The starting design is a 69-residue minibinder whose two helices lie against a bacterial toxin of the PemK/MazF family, part of a type II toxin-antitoxin system.

Target sequence: MAFAGQIVLFRFPQTDLKRGKLRPALIIGKLPGSFDDWLICMITSQTHHHIAGFDNIITIDDADFPQSGLKNTSIIRIGRLAVVDASMLLGAIGEVNPNRLAKIKTNLAQWLSQ

Starting binder: SEELQERIWEMFMRMAKRAWEEVIAEAEREAEEMAGLSEDEREERIWRAMRRIYRKMLRRFRRRARAMQ

Folding the sequences together gives this model.
Amino acid sequence: MAFAGQIVLFRFPQTDLKRGKLRPALIIGKLPGSFDDWLICMITSQTHHHIAGFDNIITIDDADFPQSGLKNTSIIRIGRLAVVDASMLLGAIGEVNPNRLAKIKTNLAQWLSQ
Amino acid sequence: SEELQERIWEMFMRMAKRAWEEVIAEAEREAEEMAGLSEDEREERIWRAMRRIYRKMLRRFRRRARAMQ
């Protein structure tokens, strides 16, 4: 069962092109209503891409790193958003702690209000 | 108020869903051109379309959100 704060595997939509890579993504929240749609943001280990003061960094030294399921220090790319059906979420690998999720949602909300 | 923030958030998510659907539709229209690209090149092209389409959606969202407040 999917929930906000989970880290899941997400593959880019399959068109007639090659099967895409699995990427970790953070579930931000579910759309209200009868459809099973979820807002996610992408996670990358390529740390030079992060936007300081906006993106969230989870490091090997962070208390919630072990339960995150991530292999390396990673950037939660708050601006790389998708809204997808639950069938596109291929499995949970872990979760972030509630404080990290709250900080991410605050940063997203501030960005949206610009 | 808490109720207003929930309505604004819901509006954002519905608008973001439509914007993402537009990103996918564009990718489908470009499928032949993308067939020769590597997986990484295809992904970056999708994210480039996402940035363009979401920027347009965000302008509309912000205007509507300000009007609700």
């Amino acid at each position: 069962m999917a929930f906000a704060g989970q880290i899941v595997l997400f593959r880019f939509p399959q068109t007639d092109l090659k099967r895409g890579k699995l990427r970790p993504a953070l579930i931000i929240g579910k759309l209200p209503g009868s459809f099973d749609d979820w807002l996610i943001c992408m996670i990358t280990s390529q740390t030079h891409h992060h936007i300081a003061g906006f993106d969230n960094i989870i490091t090997i030294d962070d208390a919630d790193f072990p339960q995150s399921g991530l292999k390396n220090t990673s950037i939660i790319r708050i601006g790389r958003l998708a809204v997808v059906d639950a069938s596109m979420l291929l499995g949970a690998i872990g979760e972030v702690n509630p404080n990290r999720l709250a900080k991410i949602k605050t940063n997203l909300a501030q960005w949206l209000s610009q | 108020s808490e109720e207003l923030q929930e309505r604004i958030w819901e509006m954002f998510m519905r608008m973001a869903k439509r914007a993402w659907e537009e990103v996918i539709a564009e990718a489908e229209r470009e499928a032949e051109e993308m067939a020769g690209l590597s997986e990484d090149e295809r992904e970056e092209r999708i994210w480039r379309a996402m940035r363009r389409i979401y920027r347009k959606m965000l302008r509309r969202f912000r205007r509507r959100a300000r009007a609700m407040q």

All contacts and outcomes described here come from computer-predicted structures evaluated at the interface, not from measurements.

On the binder's first helix, Trp9, Phe12 and Met13 cover target leucines, Lys17 pairs with target Asp37, and Trp20 rests on target Phe10, Pro13 and Ala82. The second helix begins with acidic residues facing target Lys21, Arg23 and Arg80. It then lays hydrophobic side chains across target Phe12 and Leu81 and reaches the target's C-terminal helix. This design is the initial parent sequence, against which candidates are compared until one replaces it.

## Candidate 1: R42Q

Binder Arg42, on the second helix, only grazes target Lys18. With glutamine here, the modelled interface is essentially unchanged, and the parent sequence stays. Gln42 forms a hydrogen bond to target Thr15, apparently for little net gain.

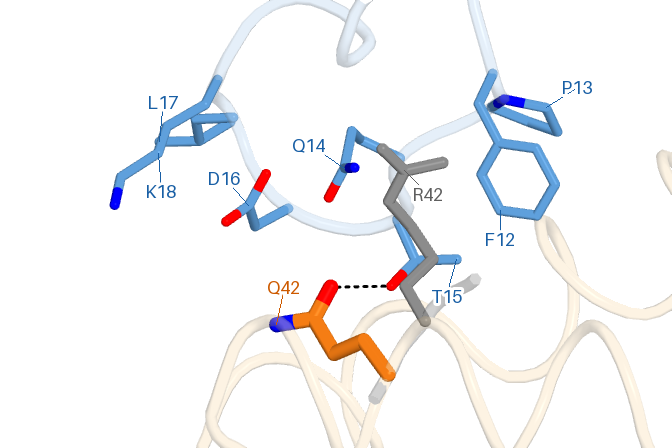
R42Q is shown with the old side chain in gray, the new one in orange, and target residues Phe12 through Lys18 in blue. In every panel, a dashed line is a polar contact in that particular model; the text counts only contacts that most of the models share.

## Candidate 2: W20M and M50L

Methionine replaces binder Trp20, which lies on target Phe10, Pro13 and Ala82, and leucine replaces binder Met50, which meets target Arg80 and Leu81. The modelled interface deteriorates sharply, and both changes are dropped. No reliable binding pose emerges. Losing the broad indole ring may matter, but the two effects cannot be separated.

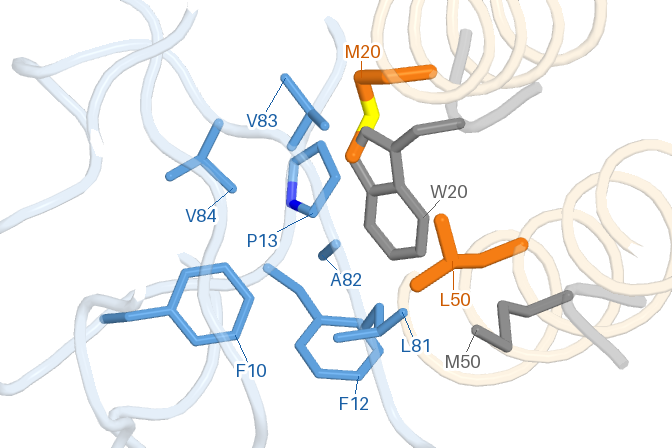
W20M and M50L are shown near target Phe10, Pro13, Leu81 and Ala82.

## Candidate 3: D40E

Binder Asp40, early in the second helix, forms a salt bridge with target Lys21. Glutamate keeps the charge and adds one methylene group. By the model, this candidate is less likely to bind, so it is set aside. Its placement is uncertain, though the result suggests that reach matters as well as charge.

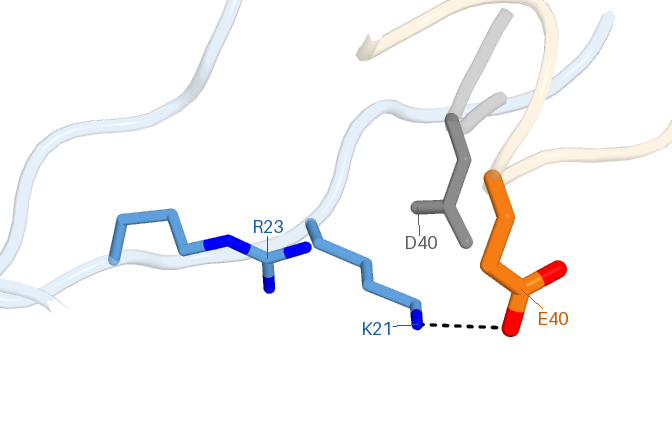
D40E is shown beside target Lys21 and Arg23.

## Candidate 4: W20M and F61M

Two binder aromatics become methionine: Trp20, on the patch around target Pro13, and Phe61, against target Leu112. The candidate is far less likely to bind, by the model, and is discarded. There is no dependable pose to inspect. Flexible chains may cover these surfaces less well than rings, but neither change is isolated.

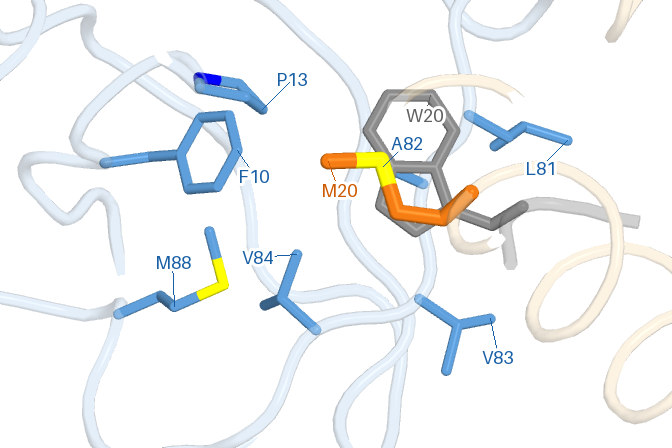
W20M is shown among target Phe10, Pro13, Ala82 and Val84.

## Candidate 5: R62A

Alanine truncates binder Arg62, which hydrogen-bonds to the backbone of target Trp111 and Leu112 and touches target Gln114. The modelled interface deteriorates greatly, so arginine stays. The variant cannot be placed with confidence. Arginine probably anchors this end of the binder by donating hydrogen bonds to carbonyls at the end of the target helix, which a methyl group cannot do.

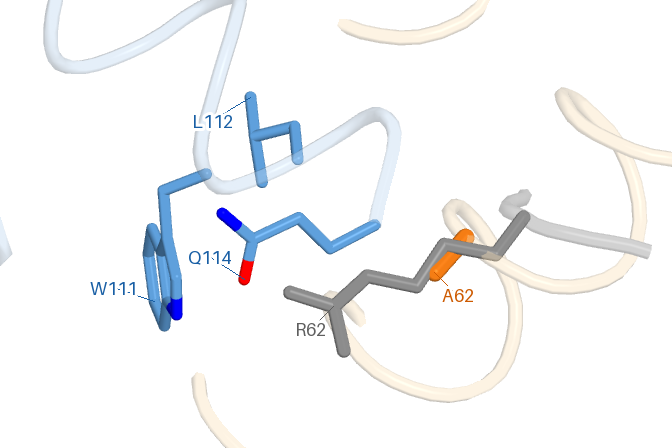
R62A is shown with target Trp111, Leu112 and Gln114.

## Candidate 6: E39H

Binder Glu39, which lies against target Lys21, becomes histidine. Binding is less likely, by the model, and the change is not kept. The new contacts are unresolved, but a mostly neutral ring would give up the acid's attraction to this basic region.

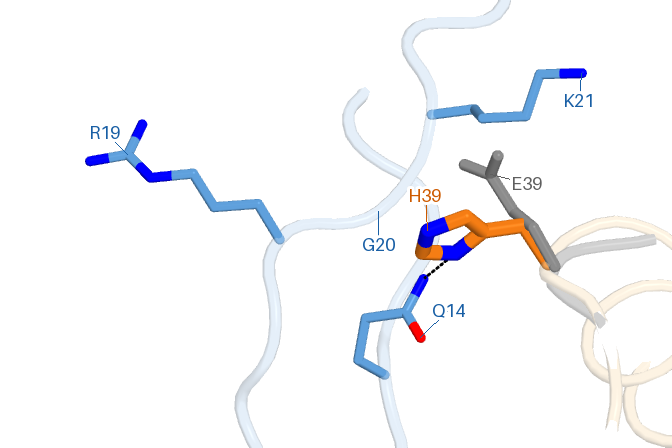
E39H is shown near target Arg19, Gly20 and Lys21.

## Candidate 7: W9Y and W20F

Both tryptophans of the binder's first helix become smaller aromatics. Trp9 covers target Leu39, Leu108 and Leu112, while Trp20 covers target Phe10, Pro13 and Ala82. The modelled interface deteriorates, and the parent sequence stands. Without a trustworthy pose, reduced hydrophobic coverage at either site is only a possible explanation.

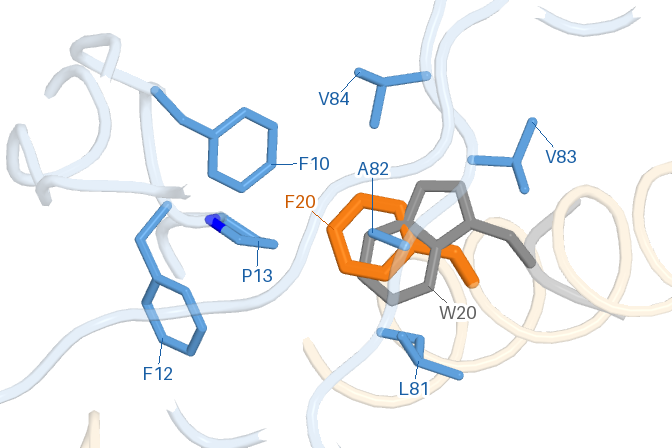
W20F is shown against target Phe10, Phe12, Pro13 and Ala82.

## Candidate 8: A35V and E39A

Binder Ala35, on the first helix and just brushing target Leu17, grows to valine, while binder Glu39, beside target Lys21, shrinks to alanine. The model makes this pair less likely to bind, and it is dropped.

Val35 now rests on target Leu17, and Ala39 still touches target Lys21. Binder Arg42 and Glu43 also gain packing against target Lys18 and Arg23, respectively. The lost negative charge may outweigh these additions, a reading that also fits E39H.

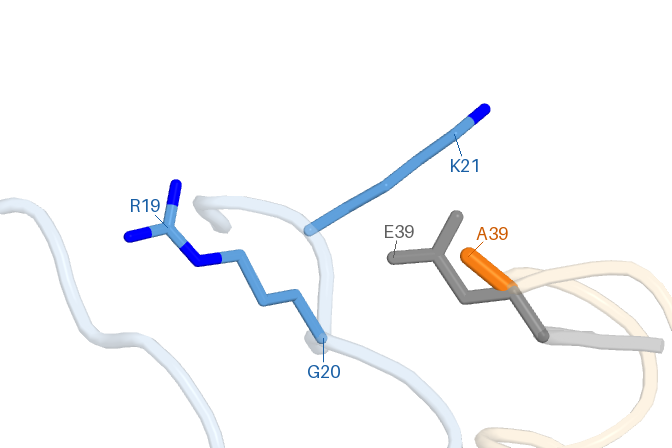
E39A is shown beside target Arg19, Gly20 and Lys21.

## Candidate 9: W20F

Phenylalanine replaces binder Trp20 over target Phe10, Pro13 and Ala82, this time as the only change. The modelled interface deteriorates severely, and tryptophan is retained. No convincing pose is found, but aromatic character alone seems insufficient, and the larger indole may be needed. The milder loss in candidate 7 hints that W9Y partly compensates there, for reasons the contacts do not reveal.

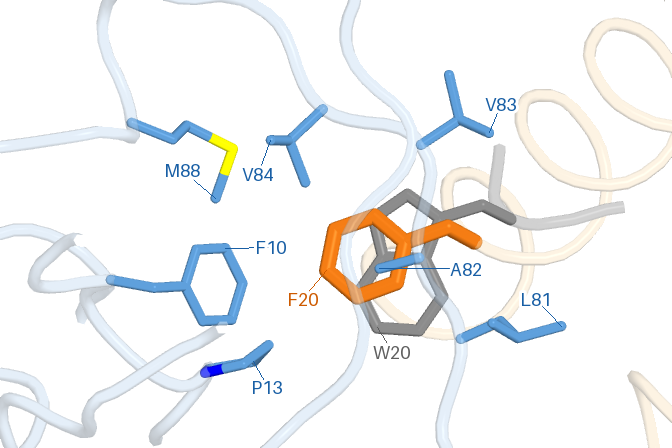
W20F is shown with target Phe10, Pro13, Ala82 and Met88.

## Candidate 10: A35W and W47V

Tryptophan replaces binder Ala35, barely in reach of target Leu17, and valine replaces binder Trp47, which contacts target Phe12, Met42 and Arg80. By the model, binding becomes much less likely, and neither change survives. The pose is unresolved. Valine may leave a gap at position 47, or the added bulk at position 35 may interfere.

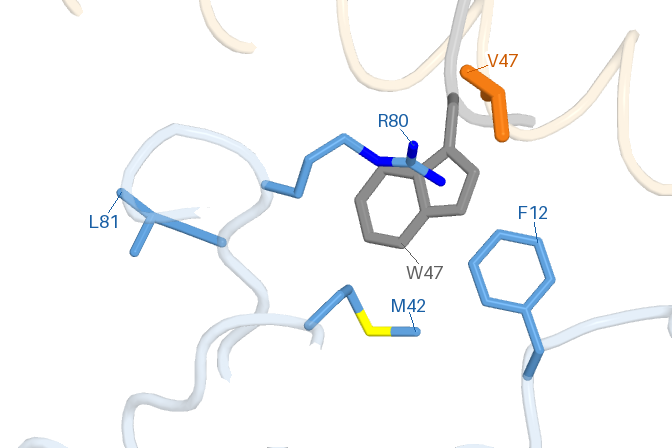
W47V is shown among target Phe12, Met42, Arg80 and Leu81.

## Candidate 11: D40H

Histidine takes the place of binder Asp40, the salt-bridge partner of target Lys21. A large deterioration of the modelled interface follows, so aspartate remains. Although the new geometry is uncertain, the loss exceeds that for glutamate, suggesting that both negative charge and a short side chain are useful here.

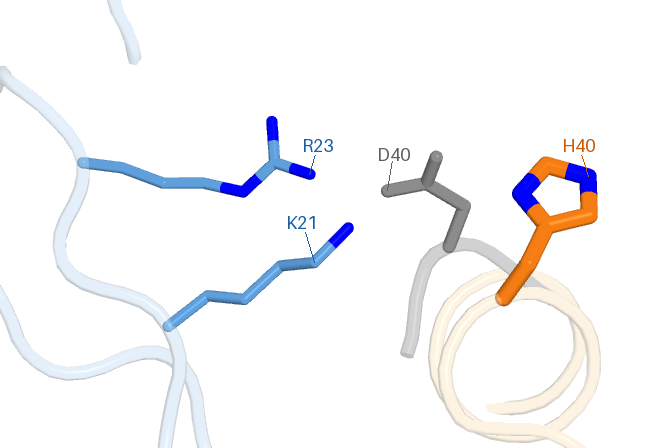
D40H is shown near target Lys21 and Arg23.

## Candidate 12: K17R

Binder Lys17 forms a salt bridge with target Asp37 and leans on target Val83. Substituting arginine makes the design far less likely to bind, by the model, and lysine is kept. The prediction settles on no clear pose. Since the charge is preserved, the longer side chain and broad guanidinium group may be a poor fit.

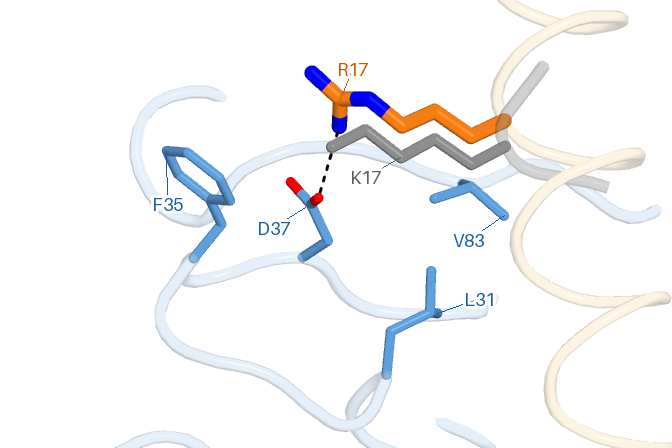
K17R is shown with target Leu31, Phe35, Asp37 and Val83.

## Candidate 13: F12M and E44H

Binder Phe12, against target Leu112, becomes methionine, and binder Glu44, salt-bridged to target Arg80, becomes histidine. The modelled interface deteriorates markedly, and the pair is rejected. No new contacts can be assigned reliably. The missing ring, the missing charge or both could be responsible.

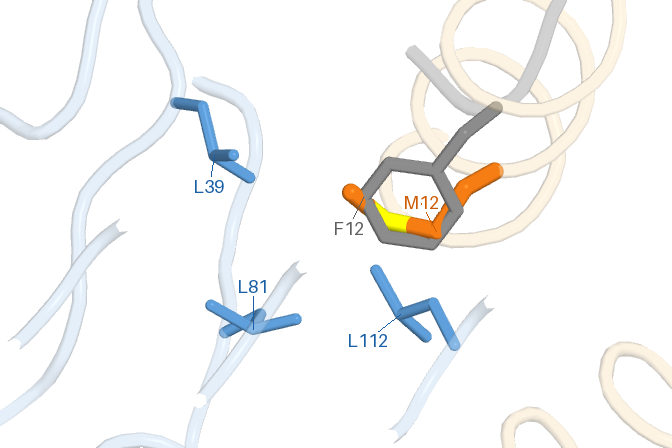
Binder change F12M is shown near target Leu39, Leu81 and Leu112.

## Candidate 14: R42Q and W47R

Glutamine again replaces binder Arg42, near target Lys18, while arginine replaces binder Trp47 over target Phe12, Met42 and Arg80. This candidate is much less likely to bind, by the model, and goes no further. Its pose is uncertain. Because R42Q alone is neutral, W47R is the likelier cause, as it removes a large ring and puts positive charge near target Arg80.

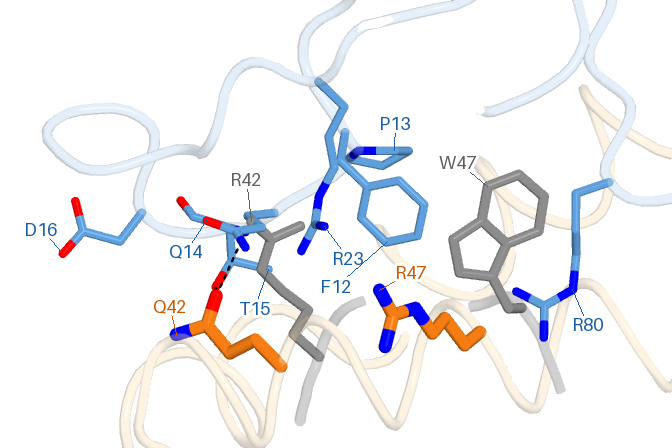
W47R and R42Q are shown with target Phe12, Thr15, Arg23 and Arg80.

## Candidate 15: R51I

Binder Arg51 sits close to another positive charge, target Arg80, and is changed to uncharged isoleucine. The modelled interface deteriorates steeply, leaving the parent sequence in place. No firm pose results, and the original contacts do not explain the loss. Removing an apparent repulsion does not guarantee a gain.

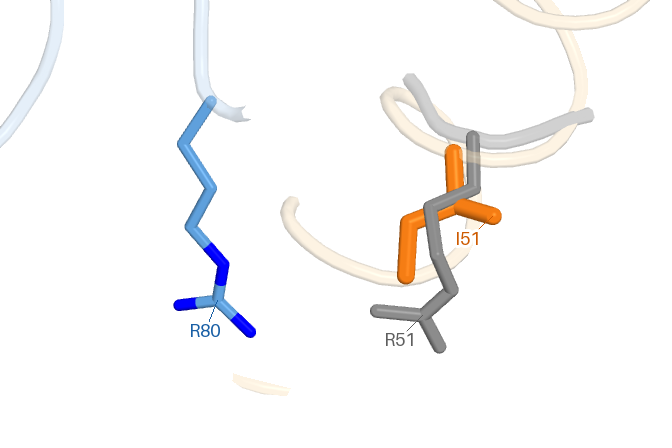
R51I is shown near target Arg80, with the variant laid onto the pose of the parent sequence.

## Candidate 16: F61Y

Binder Phe61, late in the second helix, touches target Leu112, and tyrosine adds a hydroxyl to its ring. The modelled interface improves, and F61Y enters the parent sequence. Tyr61 has no consistent target contact in this candidate, so direct contacts do not account for the gain. The hydroxyl might simply suit a partly exposed position.

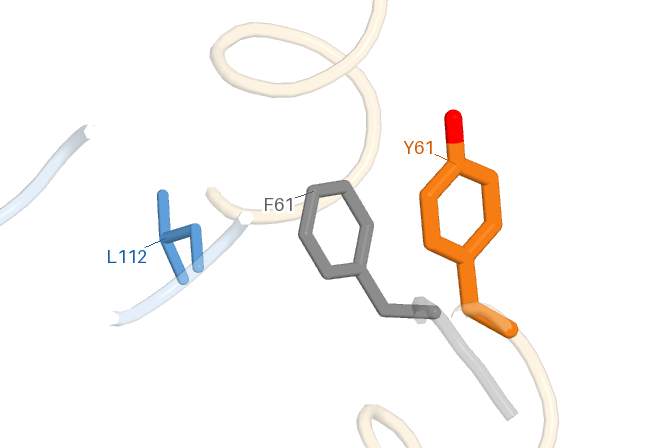
F61Y is shown beside target Leu112.

## Candidate 17: I46V and M50Q

Valine shortens binder Ile46, which rests on target Phe12. Glutamine replaces binder Met50, which in the current parent sequence only skims target Leu81. The modelled interface improves greatly, and both changes are carried forward with F61Y.

Val46 still meets target Phe12, while Gln50 hydrogen-bonds to the backbone of target Gly79 and Leu81. An amide can satisfy backbone groups as methionine cannot, which plausibly explains the gain, though this pair alone cannot establish it. The gain comes despite binder Trp20 losing contact with target Phe10 and Val84, and binder Tyr54 losing a hydrogen bond to the target Leu81 backbone.

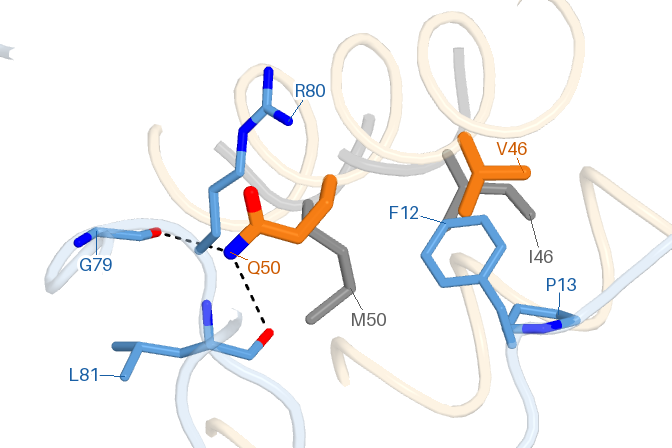
M50Q and I46V are shown with target Phe12, Gly79, Arg80 and Leu81.

## Candidate 18: V46I

Binder Val46, on target Phe12, reverts to isoleucine while Gln50 stays. By the model, the candidate is about as likely to bind as the parent sequence, which keeps valine. Ile46 also contacts target Phe12, although binder Trp20 loses touch with target Pro13. Either branched side chain seems adequate, pointing to M50Q as the source of the preceding gain.

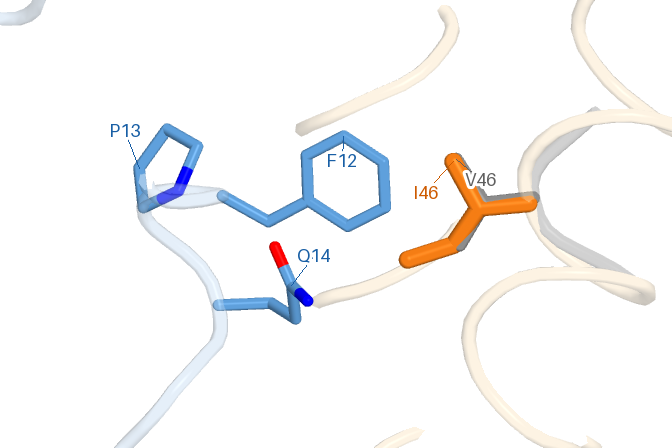
V46I is shown near target Phe12, Pro13 and Gln14.

## Candidate 19: Y54L

Leucine replaces binder Tyr54, which lies against target Leu81. The modelled interface holds roughly steady, and tyrosine is retained. Leu54 contacts target Trp111 instead. Binder Phe12, Lys17 and Trp20 gain contacts with target Leu81, Leu31 and Val83, respectively, while Lys17 loses its packing against target Asp37. These rearrangements may balance out.

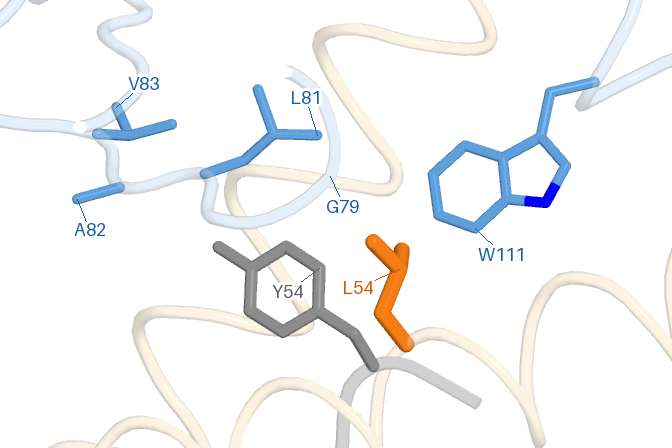
Y54L is shown among target Leu81, Val83 and Trp111.

## The resulting design

The best design overall is candidate 17, carrying I46V, M50Q and F61Y. By the model, it is far more likely to bind than the starting design, and its interface is predicted with confidence.

Final binder: SEELQERIWEMFMRMAKRAWEEVIAEAEREAEEMAGLSEDEREERVWRAQRRIYRKMLRRYRRRARAMQ

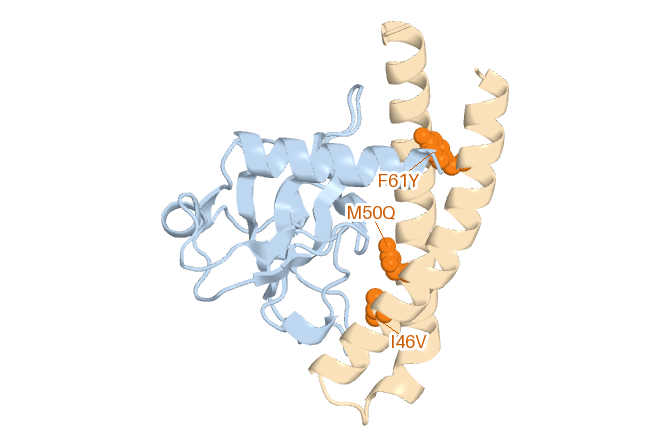
The whole complex shows the target in pale blue and the binder in pale orange, with the side chains from I46V, M50Q and F61Y as orange spheres.

## What this target wants from a binder

The predictions favor large aromatic side chains in the middle of the interface: binder Trp20 on target Pro13 and Ala82, and binder Trp47 on target Phe12, Met42 and Arg80. The evidence for Trp47 comes only from paired changes. Nearby, they favor glutamine at binder position 50, bonding to the backbone of target Gly79 and Leu81. Binder Trp9, Phe12, Met13 and, in the final complex, Tyr61 cover the target's leucines. Binder position 46 accepts valine or isoleucine, and position 54 accepts tyrosine or leucine.

Around this core, the predictions favor binder Lys17 against target Asp37 and binder Arg62 at the end of the target's C-terminal helix. They also favor acids at binder positions 39 and 40, which join Glu43 and Glu44 in facing the target's basic patch. In the final complex, binder Asp40 pairs with target Arg23.

The changes to avoid, by the model, are shrinking the central tryptophans, neutralizing Glu39 or Asp40, truncating Arg62, and replacing Arg51 with isoleucine. Even the conservative changes K17R, D40E and W20F lower the predicted likelihood of binding, which suggests that these sites select for shape as well as chemical class.